The target is the tRNA threonylcarbamoyladenosine biosynthesis protein TsaE from Chitinophagales.

Target sequence: MTKNFSLSSLERLPDLASEIFLFCPNKKIFALSGEMGSGKTTLIGALCRMLGVKDRVTSPTFPIVNEYYATGRISHIDLYRLNSISEVLNIGIEEYLAGNEYCFIEWPQLIKILLPSDTVFIKIECDKEKRKITITSS

Starting minibinder: MRRVFLRAHAFRDEDGRRRYRLPKEDINPDGDRHYVYSDLSWTPEEFRLILRALLRLFRRNGVDEVHFSLEVE

Folding the sequences together gives this model.
């Protein structure tokens, strides 16, 4: 199932996050793609806030994984700097995929073969000042 | 009973090196599909690690049987 959203203002970001969770009930693994600066971390931040995260959500590009806590563990993973499946496996990615806990992954290409079949794919495309967000869920 | 069918393709790249790839979309069931393989491929060492990770994930997700086949080119 695929649904498209358009975002032209950051003020509508909480509404978008709510609509994403309504479209994807009971989904835990979210894989986000889009160009650098397209808004992946910003959208993940809104999703995390909807889940009750109080902490500032920042890009985990350098630490690879940030963990947050609300009603349970929420993991935010950025694979941008990794170049091989062996590097990804060294961080223990399967622990985050198997835990039935929320997991938000930026730059998921290297691990697509490991992603569960019920993974939600979010694609962010920039069109001038607007964002087109495409959600694919099973 | 939960079963997974995992089909792999072993081939040689333009330098003659052994590479492995998996189906682009479906590592599941029915055996009678023509597979479109992934654009990504892996060395033998990388492929071994991928298989190990997949088997761990399958085990944790309650998969009872994994049926593996390897097409060698």
């Amino acid at each position: 199932m695929t649904k498209n959203f358009s975002l032209s203002s950051l003020e509508r970001l909480p509404d978008l996050a709510s609509e994403i969770f309504l479209f994807c009930p009971n989904k835990k693994i979210f894989a986000l793609s889009g160009e650098m600066g397209s808004g992946k971390t910003t959208l993940i931040g809104a999703l995390c806030r909807m889940l009750g995260v109080k902490d500032r959500v920042t890009s985990p590009t350098f630490p690879i994984v940030n963990e947050y806590y609300a009603t349970g563990r929420i993991s935010h993973i950025d694979l941008y700097r990794l170049n091989s499946i062996s590097e990804v496996l060294n961080i223990g990615i399967e622990e985050y995929l198997a835990g039935n806990e929320y997991c938000f992954i930026e730059w998921p290409q290297l691990i697509k073969i490991l992603l569960p079949s019920d993974t939600v794919f979010i694609k962010i495309e920039c069109d001038k000042e607007k964002r087109k967000i495409t959600i694919t869920s099973s | 009973m939960r079963r997974v069918f995992l089909r792999a393709h072993a081939f040689r790249d333009e330098d003659g090196r052994r590479r492995y790839r998996l189906p682009k979309e479906d590592i599941n069931p029915d055996g009678d599909r023509h597979y479109v393989y992934s654009d990504l491929s892996w060395t033998p060492e990388e492929f071994r690690l991928i298989l190990r990770a997949l088997l761990r994930l399958f085990r944790r997700n309650g998969v009872d049987e994994v049926h593996f086949s390897l097409e060698v080119e």

The structures and binding effects below may be plausible, but all are computed and none has been measured.

## Round 1: A8G, Y37E, S38A

With A8G in the binder's first strand and Y37E and S38A in a loop, the design is predicted to bind much more tightly and becomes the current lead. The starting design has no reliable placement on the target. None of the new residues makes a steady contact, so the benefit may be indirect, perhaps through the binder's shape, and no single mutation can take the credit.

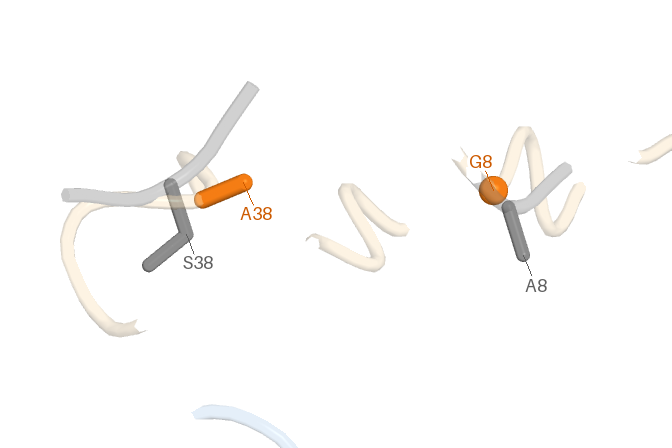
A8G and S38A, with old side chains in gray and new ones in orange; target residues, blue in these close-ups, are too distant to appear. These views use one predicted model apiece and draw its polar contacts as dashes; the text goes by what most predictions agree on, which may be fewer bonds.

## Round 2: R2Q, L57F, R60K

R2Q, L57F and R60K give much weaker predicted binding. In the current lead's helix, L57 lies against target E94, L97 and L114, while R60 forms a salt bridge with target E95 and rests on A98. R2 has no steady contact. The variant cannot be placed reliably, so any explanation is tentative, but a rigid phenylalanine ring may not fit where leucine does.

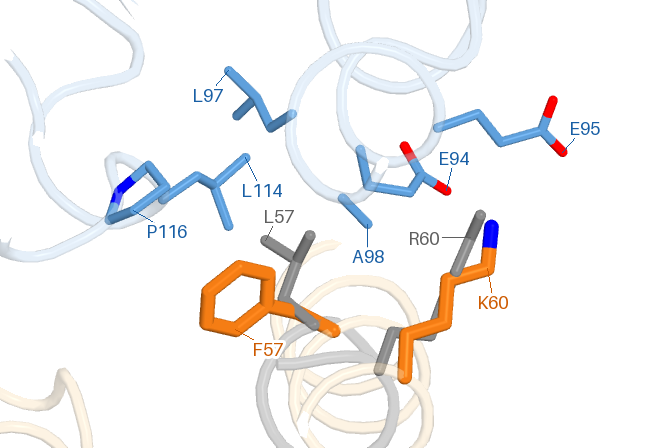
L57F and R60K near target E94, E95, L97, A98 and L114.

## Round 3: K24I, I50V, R56N

The variant carrying K24I, I50V and R56N is predicted to bind far more weakly. Isoleucine 24 still meets target I113 but cannot make lysine's hydrogen bond to the target's L115 backbone. Neutral, shorter N56 gives up the salt bridge with target E94. V50 keeps its contacts with target I85 and I113, making the lost polar interactions the likelier causes.

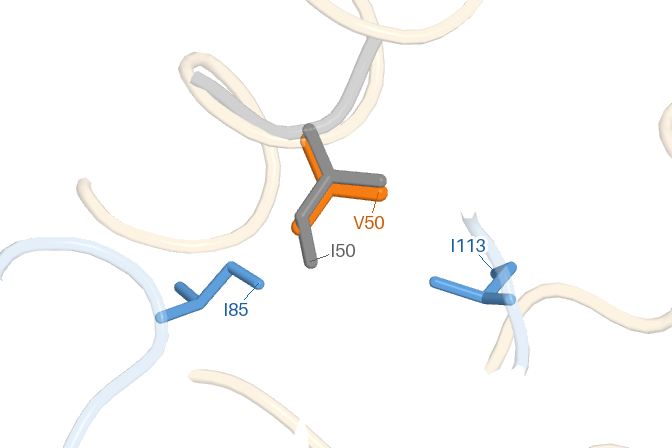
I50V beside target I85 and I113.

## Round 4: P23A, K24R

P23A and K24R, both in the second strand, are predicted to tighten binding, and they join the current lead. Lysine hydrogen-bonds to the backbone of target L115, whereas arginine, with more donor groups, reaches the backbones of both I113 and L115. Binder H34 and W42 also pick up target S138 and I113, respectively, although I50 loses I113. A23 only grazes I113, but removing proline could help the strand, so both mutations may contribute.

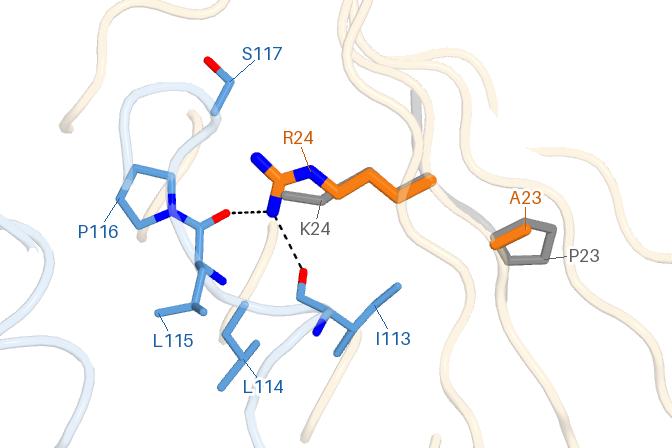
K24R and P23A alongside target residues I113 to S117.

## Round 5: L22T, I50V, L54H

Predicted binding weakens with L22T, I50V and L54H. T22 and V50 still reach target I113 and I85, respectively. H54 keeps leucine's contact with target L114 and adds I113, including a backbone hydrogen bond, while binder W42 loses I113. The new bond may not compensate for putting smaller or more polar side chains against this hydrophobic patch.

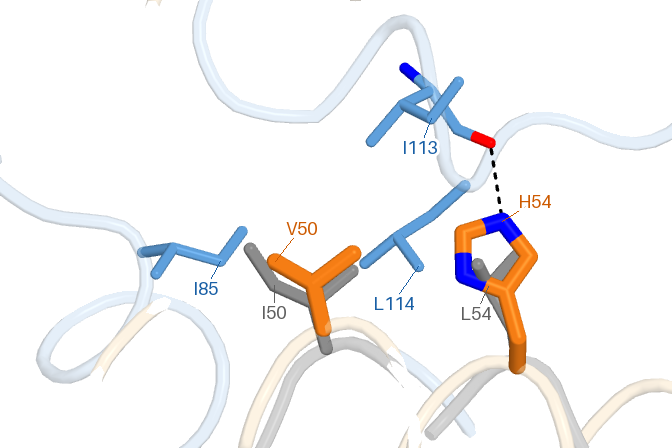
I50V and L54H with target I85, I113 and L114.

## Round 6: V36I, L40N

V36I and L40N leave predicted binding about the same, so the current lead stays. In the third strand, isoleucine covers target K112 and I113 just as valine does. N40 largely gives up leucine's contact with target L110, while binder N28 gains a hydrogen bond to target S117. Either the L110 contact matters little or the changes offset each other.

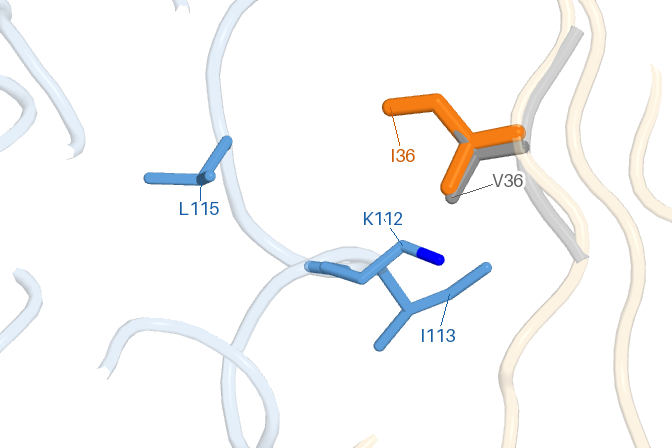
V36I next to target K112, I113 and L115.

## Round 7: L22E, D39Q, L40I

Combining L22E, D39Q and L40I is predicted to make binding much weaker. Each position keeps its target neighbor: I113 for 22, a slight brush with K112 for 39, and L110 for 40. However, E22 puts a charge against a hydrophobic side chain, which is probably costly, and Q39 removes a negative charge near the lysine. Binder H34 and W42 also lose target S138 and I113, respectively.

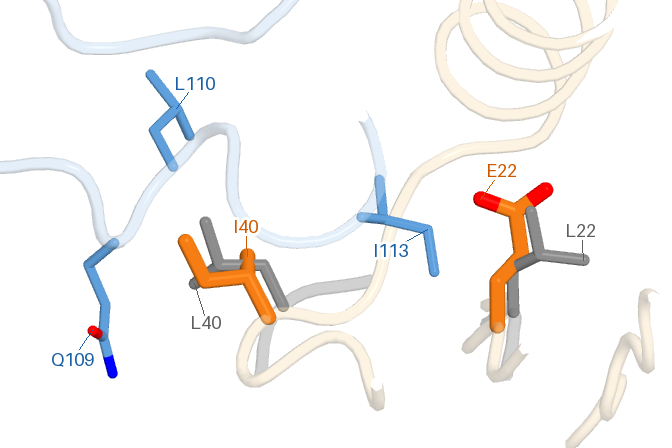
L40I and L22E near target Q109, L110 and I113.

## Round 8: D26G, H34F, R56Q

With D26G, H34F and R56Q, the design is expected to bind more weakly. Glycine has no side chain to maintain D26's contact with target S117, and F34 holds S117 but drops S138. Q56 merely skims target E94 and E95, and binder L57 loses target L114. As in round 3, the missing E94 salt bridge is a plausible cause.

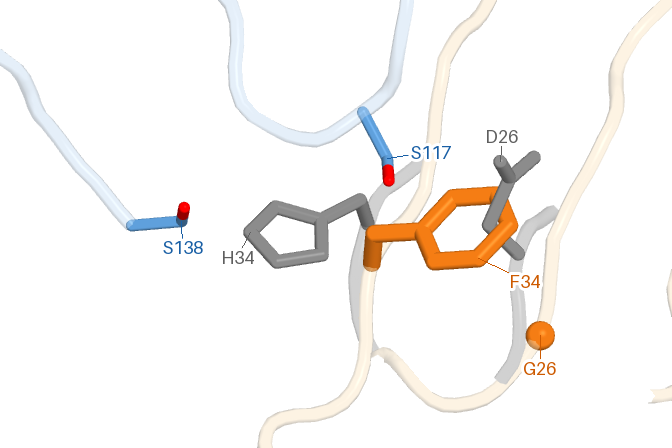
H34F and D26G with target S117 and S138.

## Round 9: W42N, R60N

The pair W42N and R60N is predicted to bind more weakly. The tryptophan in the binder's loop lies against target I113, whereas asparagine only brushes I85. Position 60 contacts target A98 both before and after. That points toward the loss of tryptophan's broad nonpolar surface, although the two mutations are not separated.

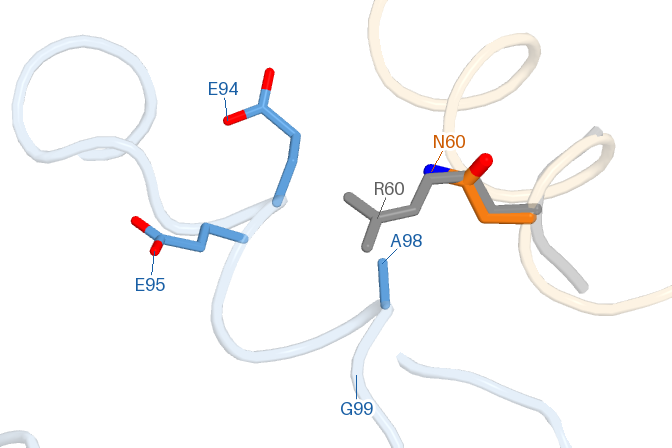
R60N beside target E94, E95, A98 and G99.

## Round 10: A23M, R24Y, H34T

A23M, R24Y and H34T together weaken predicted binding. Tyrosine keeps the hydrogen bond to the target's L115 backbone but loses the one to I113, as might be expected with a single hydroxyl replacing arginine's several donors. T34 retains target S117 without S138, and M23 gains nothing over alanine. A new hydrogen bond from binder D26 to target S117 apparently does not make up the difference.

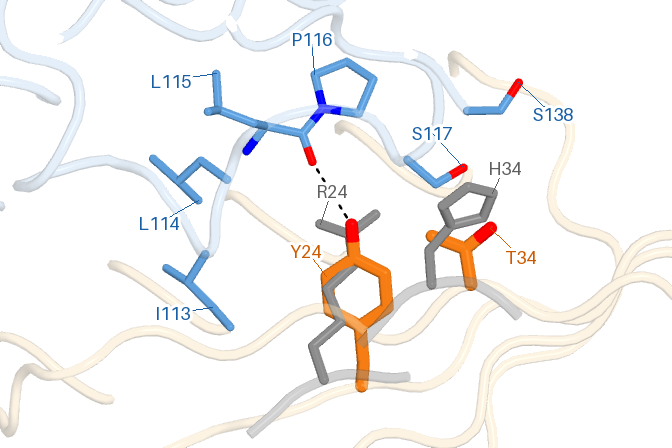
R24Y and H34T near target I113 to S117 and S138.

## Round 11: A53V, R56M, L57V

Three helix mutations, A53V, R56M and L57V, yield a design predicted to bind more weakly. M56 still touches target E94 but has no charge to pair with it. The shorter V57 trades target E94, L97 and L114 for P116. V53 adds target L114, and hydrogen bonds appear from binder E46 to target S86 and from binder R60 to the target's A98 backbone, yet these seem worth less than the original arginine and leucine.

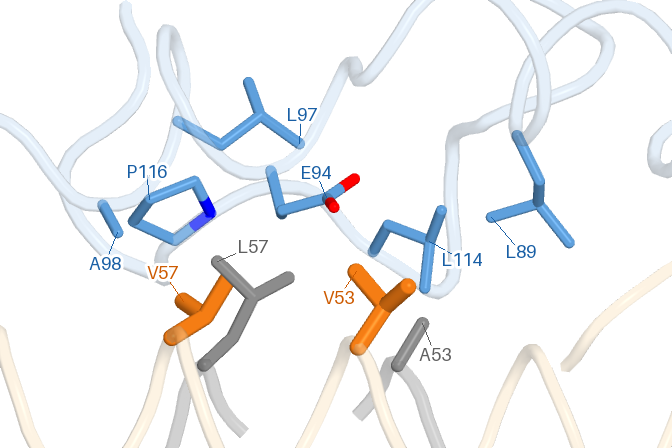
L57V and A53V among target L89, E94, L97, A98, L114 and P116.

## Round 12: I50L, L54S, L57Y

Binding is predicted to be far weaker after I50L, L54S and L57Y. L50 extends from target I85 to I113 and L114, but the small, polar S54 scarcely reaches L114. Y57 keeps target L97 and exchanges E94 and L114 for A98 and P116. Both original leucines thus stop covering L114, which suggests that their fit there matters.

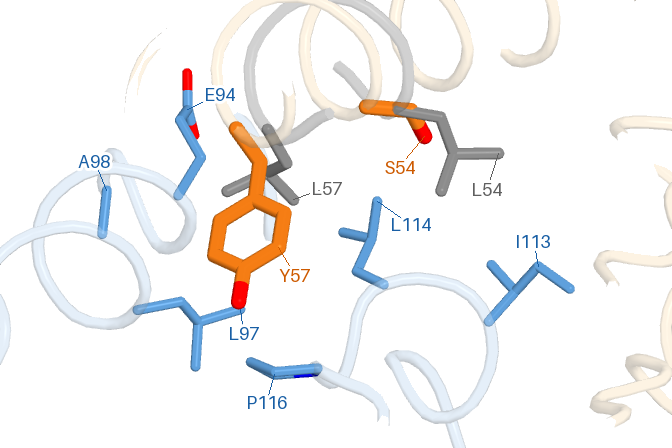
L57Y and L54S around target E94, L97, A98, I113, L114 and P116.

## Round 13: V36L, W42S, L57N

V36L, W42S and L57N bring a large drop in predicted binding strength. L36 leaves target K112 and I113 for F121. S42 and N57 make no steady contact, where tryptophan met target I113 and leucine met E94, L97 and L114. Stripping hydrophobic contact from strand, loop and helix at once probably explains the size of the loss.

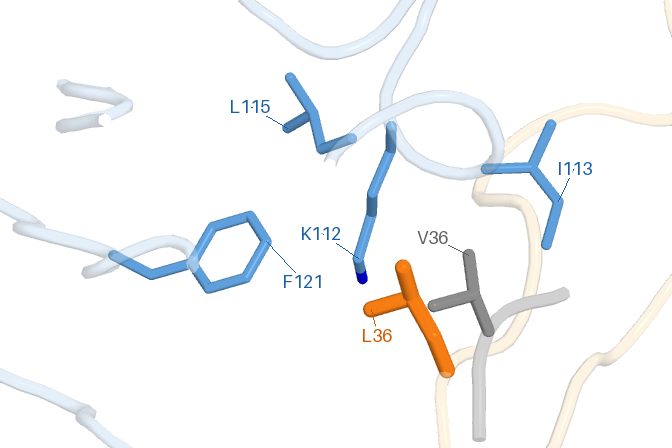
V36L with target K112, I113, L115 and F121.

## Round 14: L22M, N28S, H34F

The L22M, N28S and H34F variant is predicted to bind about as well as the current lead and is not carried forward. Methionine keeps a nonpolar side chain against target I113, and S28 loses only a marginal contact with target S117. F34 keeps S117 while swapping target S138 for F121. This makes H34F a less likely culprit in round 8.

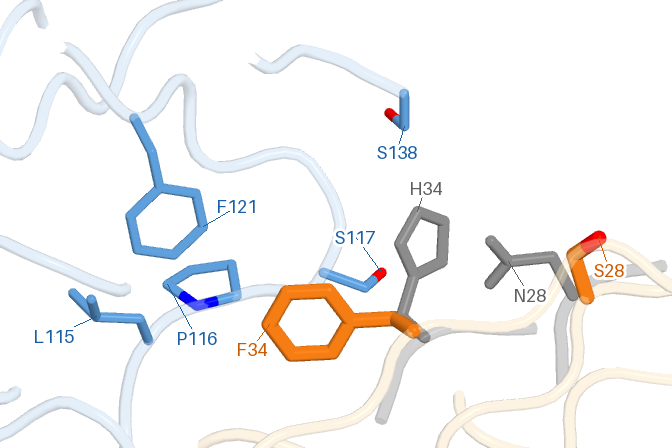
H34F and N28S near target S117, F121 and S138.

## Round 15: N28D, V36I, R60A

Predicted binding hardly changes with N28D, V36I and R60A, and the current lead stands. D28 grazes target S117 as asparagine does, and I36 retains target I113 while losing K112. Even alanine at 60 reaches target A98, so arginine looks dispensable in this setting, which supports suspecting W42N in round 9.

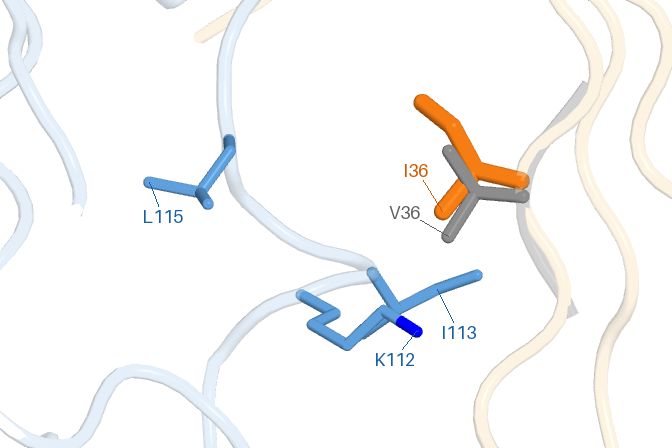
V36I alongside target K112, I113 and L115.

## Round 16: A23E, D26P, L49Y

A23E, D26P and L49Y are predicted to weaken binding greatly. E23 remains on the fringe of target I113, and Y49 skims only L89 where leucine skimmed target S86 and L89. P26 loses target S117. Next door, binder H34 loses target S117 and S138, and binder V36 loses I113. Proline lacks a backbone NH and may distort the sheet, which would fit these wider losses.

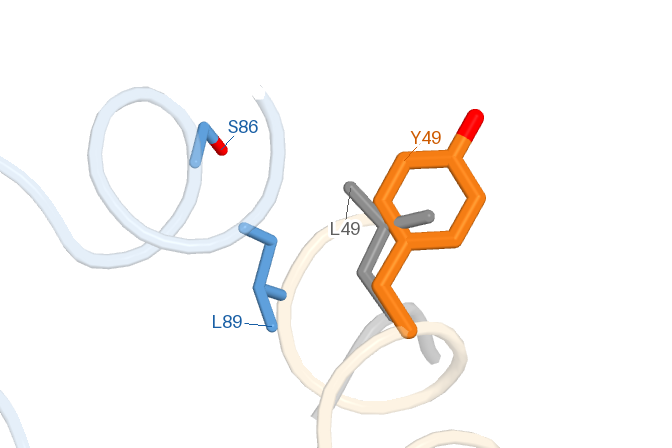
L49Y beside target S86 and L89.

## Round 17: R7N, L49Q, F58A

With R7N, L49Q and F58A, the design is predicted to bind more tightly and takes over as the current lead. Glutamine turns leucine's glancing contact into a hydrogen bond with target S86, a sensible match for a serine hydroxyl, although binder L57 loses target L97. Positions 7 and 58 have no steady target contact before or after. Q49 is the visible explanation, but indirect help from the others remains possible.

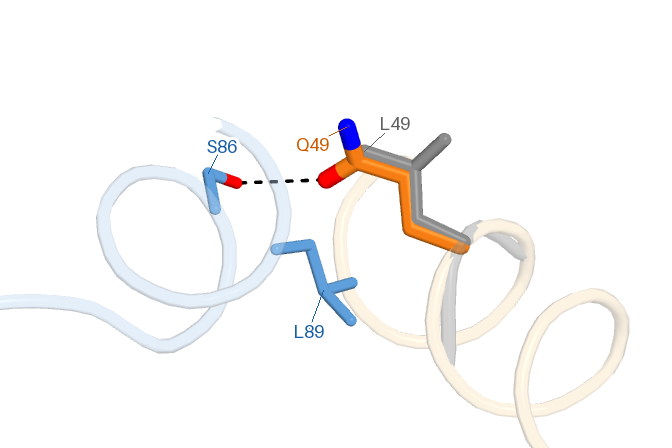
L49Q with target S86 and L89.

## Round 18: I50W, A53F, R60K

Introducing I50W, A53F and R60K makes predicted binding much weaker. W50 spreads from target I85 to I113 and L114, and F53 from target E94 to L89, I93 and L114. Binder D39 even gains a salt bridge with target K112. K60, however, loses arginine's contact with target A98 and the E95 salt bridge it makes in the current lead. Since R60A was tolerated earlier, the two bulky rings may be the larger problem, keeping the helix from seating properly.

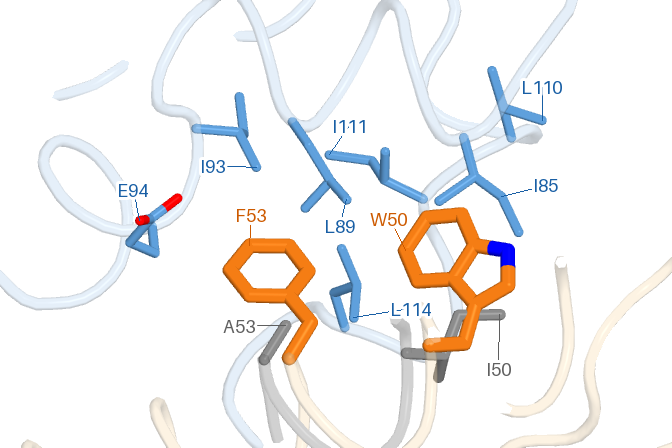
I50W and A53F among target I85, L89, I93, E94 and L114.

## Round 19: A38Y, L40I, R56N

The design with A38Y, L40I and R56N is predicted to bind more weakly. Where alanine grazes target I113, Y38 lies against K112 and I113 and hydrogen-bonds to the target backbone at Q109 and L110. Meanwhile I40 loses target L110, and N56 reduces the salt bridge with target E94 to a hydrogen bond. The lost charge pairing may outweigh tyrosine's added contacts.

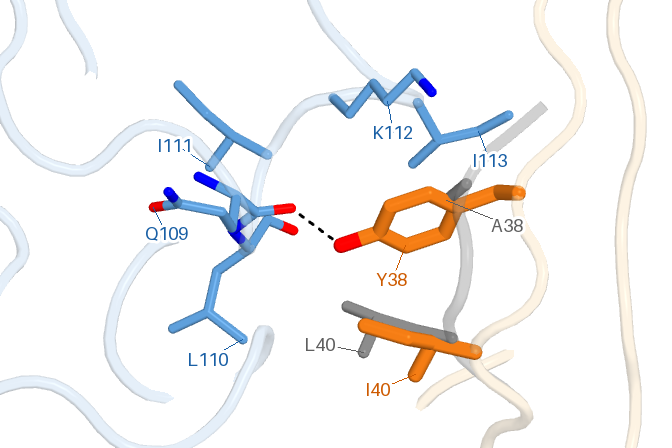
A38Y and L40I near target residues Q109 to I113.

## What the target wants

The best design comes from round 17 and carries R7N, A8G, P23A, K24R, Y37E, S38A, L49Q and F58A. It has a confidently modelled interface and is predicted to bind much more tightly than the start.

Final minibinder: MRRVFLNGHAFRDEDGRRRYRLAREDINPDGDRHYVEADLSWTPEEFRQILRALLRLARRNGVDEVHFSLEVE

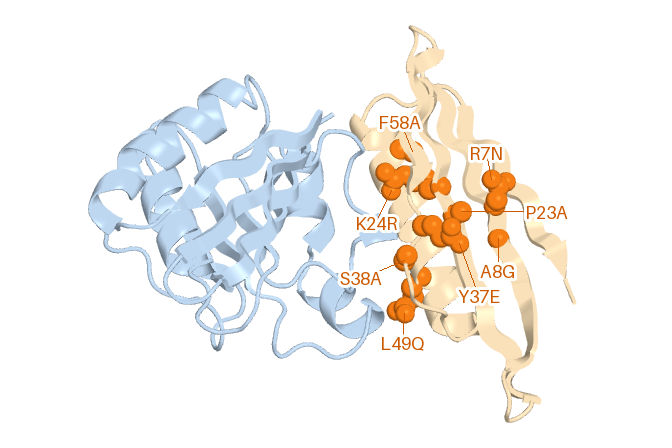
The final complex, with the target in pale blue, the binder in pale orange and side chains that differ from the start as orange spheres.

Because mutations came in groups, these preferences are inferences. The predictions favor hydrophobic cover for target I85, I113 and L114: leucine or methionine at binder position 22, valine or isoleucine at 36, tryptophan at 42, isoleucine at 50, and leucine at 54 and 57, with a small alanine at 53.

Around that patch, they favor arginine at binder position 24 for the target's I113 and L115 backbone, glutamine at 49 for target S86, and arginine at 56 for target E94. Every variant replacing R56 or L57 is predicted to bind more weakly. Binder D26 is worth keeping against target S117, while positions 28, 34, 40 and 60 tolerate some substitutions.

The predictions disfavor polar or charged residues in the hydrophobic positions, glycine or proline at binder position 26, and large aromatic rings at 50, 53 or 57, even when those rings touch more of the target.